Target, extracellular solute-binding protein family 3 (possibly a single domain of it): MKKTLFLLSLMLLFVLSCGSKNETAAADGGEKPAEGQEKVLRVGTNPEFKPFEYVGEGGKTEGFDIDLMNMIGEELGYKIEWKTMAFDGLIPALKNNEIDAIIAGMSVTEERKAAVDFSDEYYISKFAYVRLKGDTSLNSIDDMKDKRLGAQLGTIQEQEAKKISEKTVVNEAITSLILELKNKNLDALVLEDVVASAYVSENPELEIFATKDMTDNGGTAIAFDKGKNPELIKQVNETIIKLKENGKYDELLKKYNLK

Starting nanobody (VHH): QVQLVESGGGLVRTGGSLRLSCAASGSTSNIRFMKWYRQAPGLQREWIATIFFFGPTSYASSVEGRFTGSRENEETVYLYLNNLEPEDTAVYYCEVGFFRSPRTYWGQGTQVTVSS

This is the structural model for those sequences.
């Protein structure tokens, strides 16, 4: 699809420019302002974070984040156009105007705040540490020093893993890290706790052996290009609070078996 | 501008239960968390629970399984203290924090006394 987002402004300008200055003189009339035009938000995500975002049946992106953002869009009069990509490509895509927002289980960090503006946080989670079942050498976080750890590139899990072990390996795809752990090319993975539970449930030879609160980082939030969306962010924040107050947020938690 | 009031403390026998309450008032429109702490006589203040506006409650290992935090509404949280022991005797404090602000506010505390 062409940058009909360029065209969304330009659809207004298209009416203006194609209506051209002379046809705007005919604005007596029948041509309503852009009221009939759909407002579109292009929203980036990385569907490897079940139950927040994942590829469901029929190849469709589904999850808690998907439903939440669609509900926000509905409340604010936006059609959400979903764009999937690698997690570490999300902020570059936002900065390059390829997407307008990110919802991807993305934790608020001081480093990221330099590049983006965040909504208020909509979820708080924990780290989880995953091993092969029966690995008696890994019973606590302290046992992971000098082990081959895996974490997803560009995430706070990468930062956590690197704090623990110099032998940390990163990959764009969590599914590749799962395979490397199963093949004993890694000793453990660092993941978000709910995401880890989802992967472990699908991979019975794996288990979570430890968890840790994310006390050094913020919760997850929706990201926008820095400095460009102050009114939209305010509206998003108000909408998230509304969804909590009217019970719809809690219904989403139940739907996805979140706490 | 923000006032925080704890209540529900009192005297209880070993094995008993109490419900503490923390209520915020004033400029409370963007609360991010409410935390519980306690301070026993002669000891340092100990974090015991964080109730986030979004997400699950976190607990210190010393109280997990016995204490339960819950949110009544946007400005009020509870801490349910179960199976109390004399070592739980302390003044219990609440702290409130906000989105987009590093400033936090504290209540005056509520005394919990567990008799043997």
């Amino acid at each position: 699809m062409k940058k009909t987002l360029f065209l969304l402004s330009l659809m207004l300008l298209f009416v203006l420019s194609c209506g051209s200055k002379n046809e705007t003189a005919a604005a007596d009339g029948g041509e309503k302002p852009a009221e009939g035009q759909e407002k579109v938000l292009r929203v980036g995500t990385n569907p490897e974070f079940k139950p927040f975002e994942y590829v469901g049946e029929g190849g469709k992106t589904e999850g808690f984040d998907i439903d939440l953002m669609n509900m926000i869009g509905e409340e604010l009069g936006y059609k959400i156009e979903w764009k999937t990509m690698a997690f570490d490509g999300l902020i570059p895509a936002l900065k390059n105007n390829e997407i307008d927002a990110i919802i991807a289980g993305m934790s608020v960090t001081e480093e990221r705040k330099a590049a983006v503006d965040f909504s208020d946080e909509y979820y708080i989670s924990k780290f989880a540490y995953v091993r092969l079942k029966g690995d008696t050498s890994l019973n606590s976080i302290d046992d992971m020093k000098d082990k081959r750890l895996g974490a997803q590139l560009g995430t706070i899990q990468e930062q956590e893993a690197k704090k623990i072990s110099e032998k940390t390996v990163v990959n764009e795809a969590i599914t590749s890290l799962i395979l490397e752990l199963k093949n004993k090319n890694l000793d453990a993975l660092v993941l978000e706790d709910v995401v880890a539970s989802a992967y472990v449930s699908e991979n019975p030879e794996l288990e979570i052996f430890a968890t840790k609160d994310m006390t050094d980082n913020g919760g997850t939030a929706i990201a926008f290009d820095k400095g460009k969306n102050p009114e939209l962010i305010k509206q998003v924040n108000e909408t998230i609070i509304k969804l909590k107050e009217n019970g719809k947020y809690d219904e989403l938690l139940k739907k996805y078996n979140l706490k | 501008q923000v006032q925080l009031v704890e209540s529900g403390g009192g005297l209880v026998r070993t094995g008993g239960s109490l419900r503490l309450s923390c209520a915020a008032s004033g400029s409370t429109s963007n609360i991010r968390f409410m935390k519980w702490y306690r301070q026993a006589p002669g000891l340092q203040r100990e974090w015991i629970a964080t109730i986030f506006f979004f997400g699950p409650t976190s607990y210190a290992s010393s109280v997990e399984g016995r204490f339960t935090g819950s949110r009544e509404n946007e400005e009020t949280v509870y801490l349910y203290l179960n199976n109390l022991e004399p070592e739980d005797t302390a003044v219990y404090y609440c702290e409130v924090g906000f989105f987009r602000s590093p400033r936090t506010y504290w209540g005056q505390g509520t005394q919990v006394t567990v008799s043997s």

The site combines a target loop running from D120 to S125 with a helical patch containing I240, K244 and Y249. The nanobody's CDR2 supplies most of the initial packing, while CDR1 and CDR3 meet the acidic target residues E121 and D120. Numbering is sequential along each chain and follows no antibody scheme.

All structures and outcomes here are computed predictions, not measurements. Each candidate is compared with the parent sequence, meaning the best design up to that point.

## Candidate 1

R32→Y + S58→R changes the binder's CDR1 and CDR2. R32 forms a salt bridge with target E121, and S58 grazes target D213. The pair is expected to reduce affinity, and the model cannot place the candidate confidently. Tyrosine gives up the charge that complements E121, but either change could be responsible.

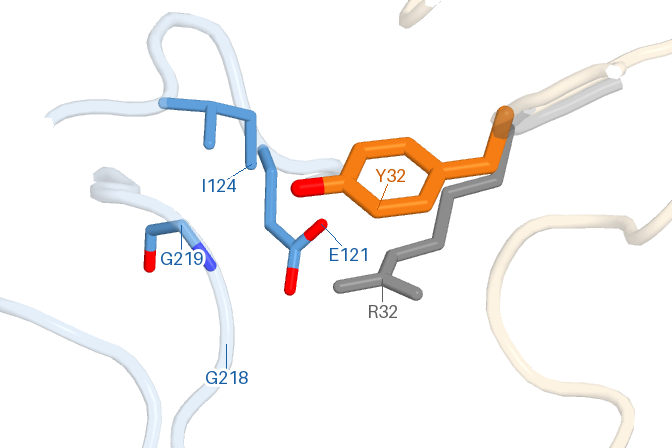
R32→Y is overlaid on the parent pose near E121 and I124, with the old side chain gray, the new one orange and target residues blue. The close-ups each come from a single predicted structure, whose polar contacts are dashed; the description keeps to bonds found in a majority of the models.

## Candidate 2

S58→Y puts an aromatic ring in place of the small serine that brushes target D213. This is predicted to diminish binding. No reliable pose emerges, so crowding by the ring is only a possible cause.

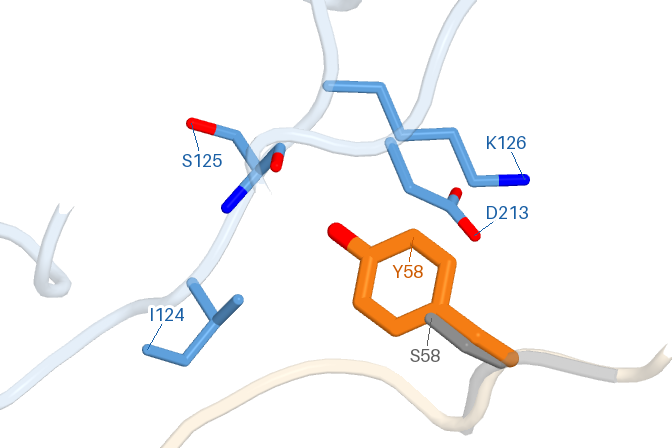
S58→Y is overlaid on the parent pose beside target S125, K126 and D213.

## Candidate 3

F54→I alters the CDR2 residue that packs against target Y122, I240, K244 and Y249. Affinity is expected to fall, and the binder's placement is uncertain. Isoleucine is still hydrophobic, but its shorter, branched shape probably cannot cover this patch as a flat ring does.

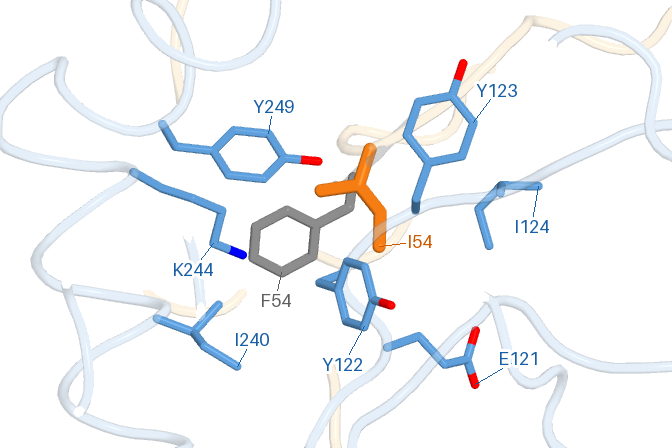
F54→I is shown among target Y122, I240, K244 and Y249.

## Candidate 4

G55→Q adds a polar side chain in CDR2, where glycine lightly touches target Y123, I124, Y249 and K259. The change is predicted to diminish binding and yields no dependable pose. Glycine may allow a close approach, or a backbone turn, that glutamine cannot.

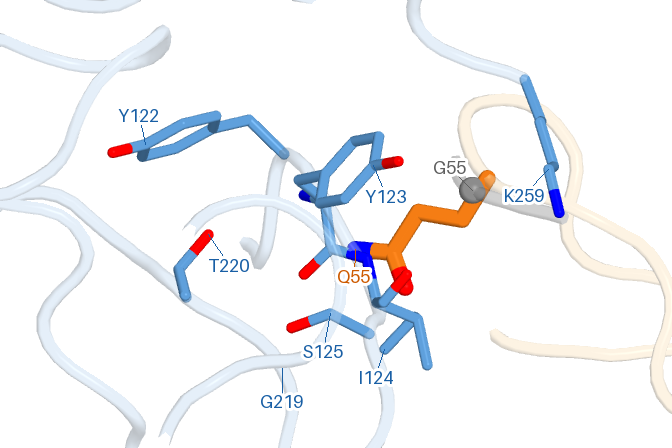
G55→Q is overlaid on the parent pose near target Y123, I124 and K259.

## Candidate 5

In F52→W + R100→L, the old CDR2 phenylalanine rests on target I124 and the old CDR3 arginine forms a salt bridge with target D120. Together the changes are expected to reduce affinity, with no well-defined complex. Extra bulk at 52 and loss of charge at 100 are both plausible causes.

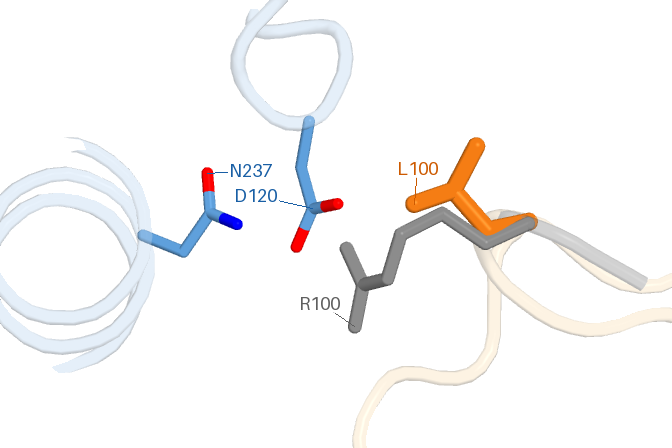
R100→L is overlaid on the parent pose near target D120 and N237.

## Candidate 6

F54→I + F99→I replaces the ring lying on target Y122 and the helical patch, along with the CDR3 ring lying on target D120 and E121. Binding is predicted to diminish, and the pose is unresolved. F54→I is unfavorable by itself, so this says little about position 99.

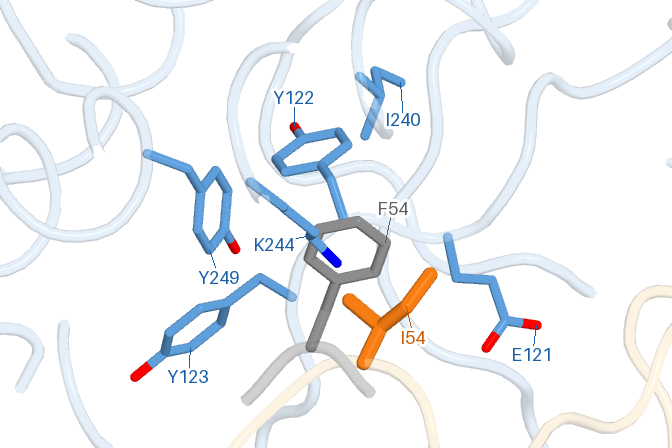
F54→I is shown with target E121, Y122, I240, K244 and Y249.

## Candidate 7

P56→I exchanges the CDR2 proline that packs against target Y123. The expected effect is reduced affinity, and the model settles on no convincing arrangement. Proline restricts the backbone and may hold the loop in a shape that isoleucine does not maintain.

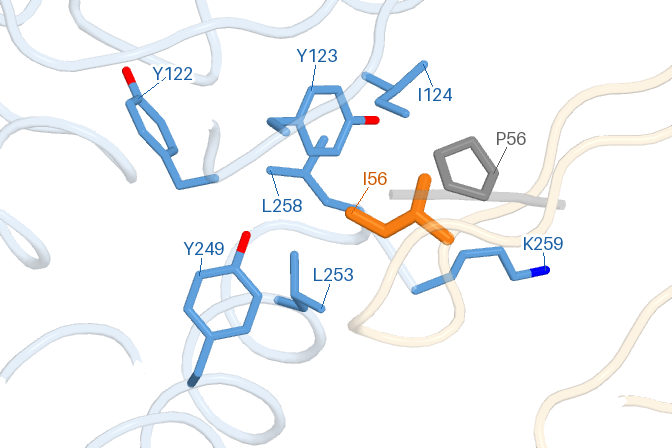
P56→I is shown near target Y123, L253 and L258.

## Candidate 8

G55→S makes a small addition to the glycine that skims target Y123, I124, Y249 and K259. It is predicted to diminish binding, again without a trustworthy pose. Since serine and glutamine are both disfavored, the position may need glycine's backbone freedom or its lack of a side chain.

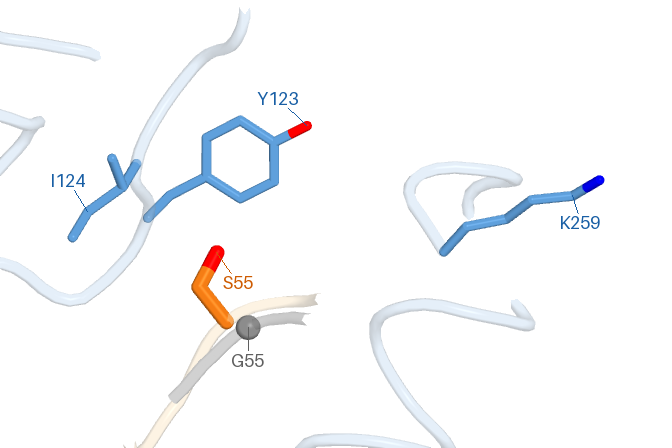
G55→S is shown beside target Y123, I124 and K259.

## Candidate 9

F54→H + P56→I changes the binder's contacts with the helical patch and with target Y123. This combination is expected to reduce affinity and leaves the binding mode unclear. Histidine is smaller and more polar than phenylalanine, which may suit the patch poorly, but P56→I alone could account for the result.

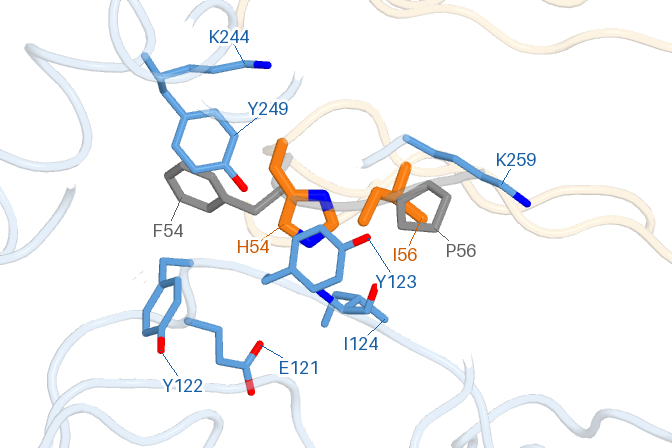
F54→H + P56→I is overlaid on the parent pose near target Y122, Y123, K244 and Y249.

## Candidate 10

P56→V + F99→L substitutes aliphatic side chains for the proline on target Y123 and the phenylalanine on target D120 and E121. The model predicts diminished binding and offers no firm placement. Valine, like isoleucine, would relax proline's constraint on the loop, although leucine's share in the outcome is unknown.

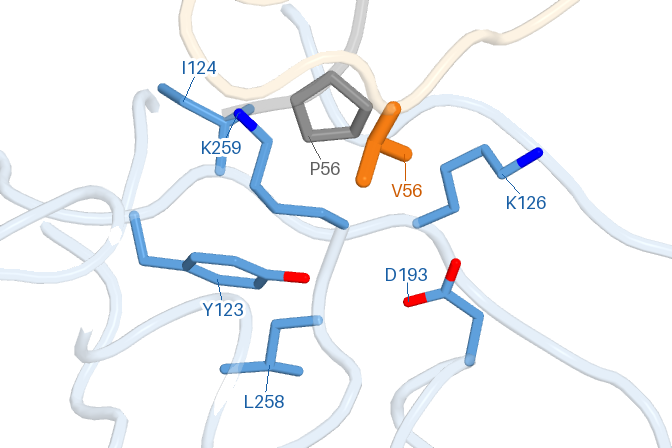
P56→V is shown near target Y123, I124 and L258.

## Candidate 11

F53→D + F54→W changes adjacent CDR2 rings. F53 packs against target K244, and F54 against K244, Y122, I240 and Y249. The candidate is expected to reduce affinity, and its pose is not credible enough to interpret. Aspartate could in principle pair with the lysine, but it sacrifices nonpolar packing, while tryptophan may be too large. Neither change is tested alone.

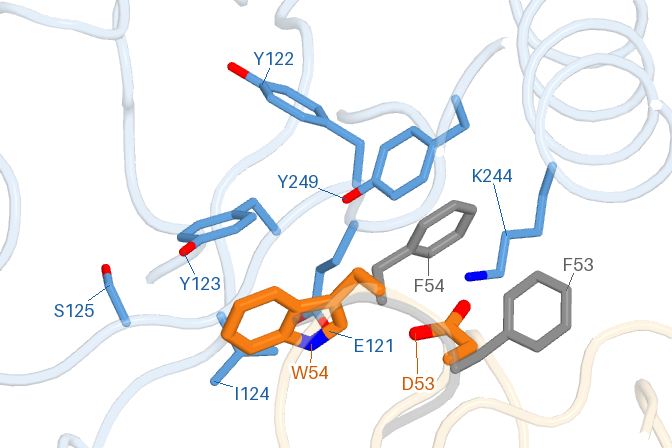
F53→D + F54→W is overlaid on the parent pose near target Y122, K244 and Y249.

## Candidate 12

F52→P replaces the CDR2 ring on target I124 with a compact, rigid residue. The change is predicted to boost binding and enters the parent sequence.

P52 still packs against I124, but the pose shifts and the binder engages target D213: K35 forms a salt bridge with it, W47 packs against it and T50 hydrogen-bonds to it. Removing bulk or reshaping the loop probably lets this face of the nanobody settle closer. The new contacts all lie away from the changed residue.

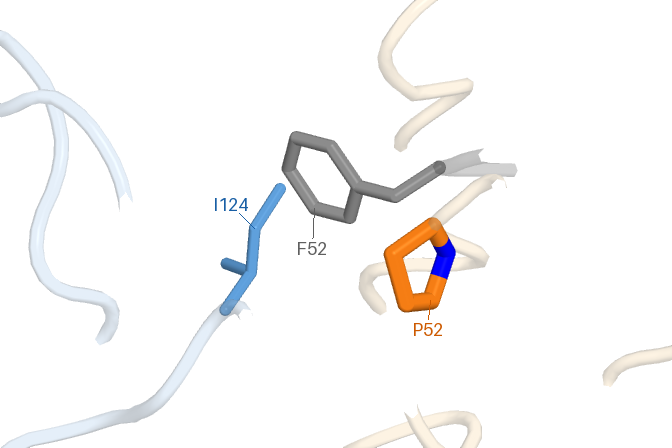
F52→P is shown against target I124.

## Candidate 13

T50→S + R100→K makes conservative changes to the CDR2 threonine that hydrogen-bonds to target D213 and the CDR3 arginine paired with target D120. The pair is expected to enhance affinity, and both changes are carried forward.

S50 keeps the hydrogen bond, while K100 has no persistent target contact in this model. These contacts do not explain the gain, and neither change can be credited separately.

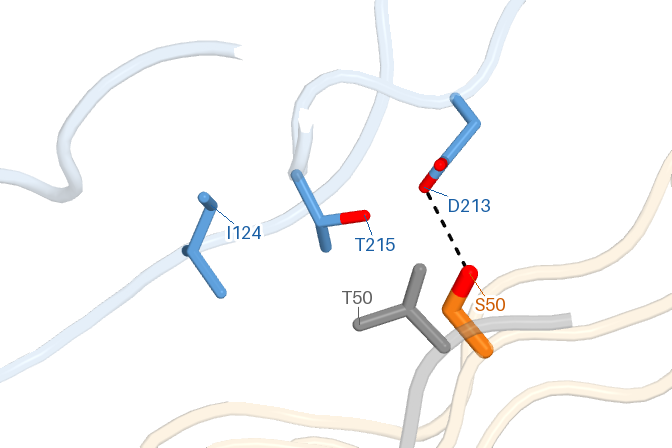
T50→S is shown with target I124, D213 and T215.

## Candidate 14

G55→F introduces a ring at the glycine whose backbone, in the current parent sequence, hydrogen-bonds to target Y249. Binding is predicted to diminish sharply, and no confident complex forms. A ring might seem suited to the nearby target tyrosines, but it probably obstructs the backbone's close approach.

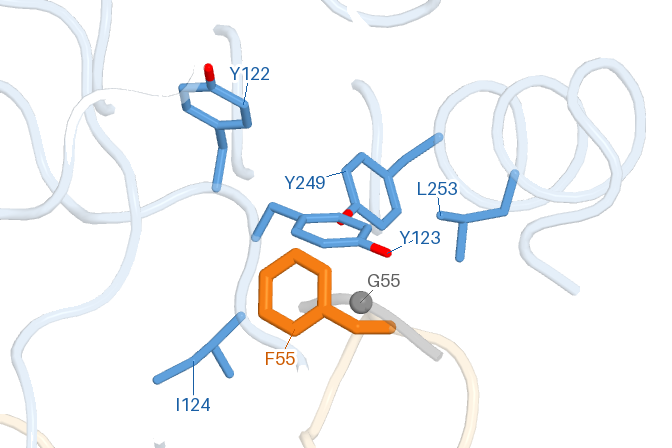
G55→F is overlaid on the parent pose near target Y123, Y249 and L253.

## Candidate 15

G55→I places a branched hydrophobic side chain at the same backbone contact with target Y249. This is expected to reduce affinity greatly, leaving the pose undetermined. Small, polar, aromatic and aliphatic replacements have now all lost to glycine, which suggests a constraint of space or backbone geometry.

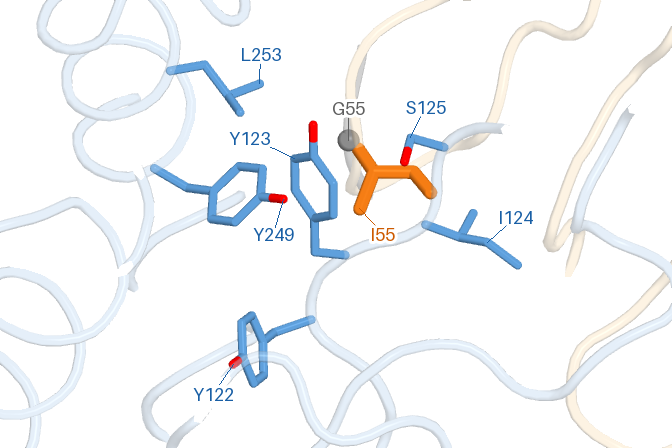
G55→I is overlaid on the parent pose near target Y123, I124 and Y249.

## Candidate 16

S58→Y returns on the updated parent sequence, where S58 packs against target K126. It is predicted to diminish binding substantially, with no stable placement. Tyrosine is unfavorable both before and after the pose shift, probably because it is too bulky for this position.

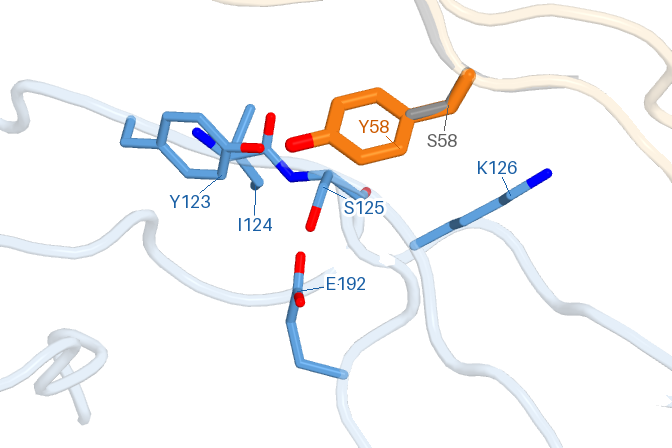
S58→Y is overlaid on the parent pose near target S125, K126 and E192.

## Candidate 17

S58→T adds a methyl group to the serine resting on target K126. The change is expected to enhance affinity and is kept.

T58 packs against both S125 and K126. Elsewhere, binder F54 gains packing with target E121, and binder P56 loses contact with target L258. Threonine likely fills a small gap that cannot accommodate tyrosine.

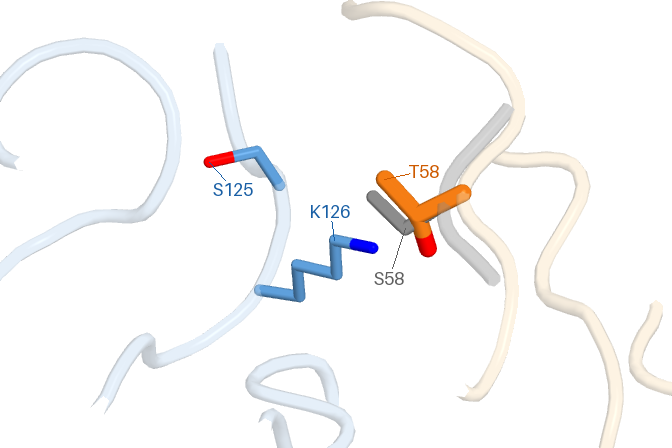
S58→T is shown against target S125 and K126.

## The resulting design

The best design carries T50→S + F52→P + S58→T + R100→K. It is predicted to bind far better than the starting nanobody, and its interface is modelled with confidence.

Final sequence: QVQLVESGGGLVRTGGSLRLSCAASGSTSNIRFMKWYRQAPGLQREWIASIPFFGPTTYASSVEGRFTGSRENEETVYLYLNNLEPEDTAVYYCEVGFFKSPRTYWGQGTQVTVSS

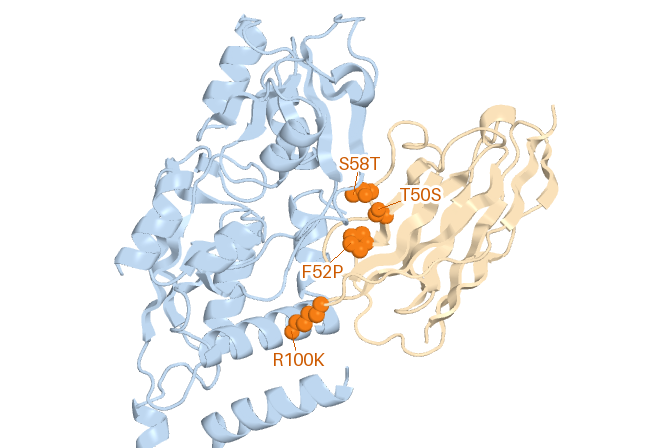
The final complex shows the target in pale blue and the binder in pale orange, with side chains that differ from the start as orange spheres.

## What this target wants

The predictions favor a closely fitted CDR2. Binder F54 is its center, packing against target E121, Y122, I240, I241, K244 and Y249 and making a backbone-to-backbone hydrogen bond with I124. Beside it, F53 rests on target K244, G55 offers its backbone to Y249, and P56 lies on Y123 and S125. Phenylalanine at 54, glycine at 55 and proline at 56 each outperform the single replacements tried. Compact residues are favored on either side: proline at 52 against target I124, and threonine at 58 against S125 and K126.

Around this core, the final model pairs complementary charges and polar groups. Binder R32 meets target E121, with F99 packing alongside. K35 pairs with target D213 and D216, supported at D213 by W47 and the hydroxyl of S50. K100 reaches target D120 in this model, though that bridge is not steady when lysine is first introduced. Binder E64 pairs with target K126. These contacts suggest keeping positive charge at 32, 35 and 100, a small hydroxyl at 50 and an acid at 64, although none of those positions is tested alone.

The predictions argue most clearly against adding a side chain at 55, putting a bulky ring at 58, or trading F54 or P56 for a branched aliphatic residue. Replacing F53 or F99, or removing the charge at 32 or 100, appears only in unfavorable combinations, so the evidence against those changes is weaker.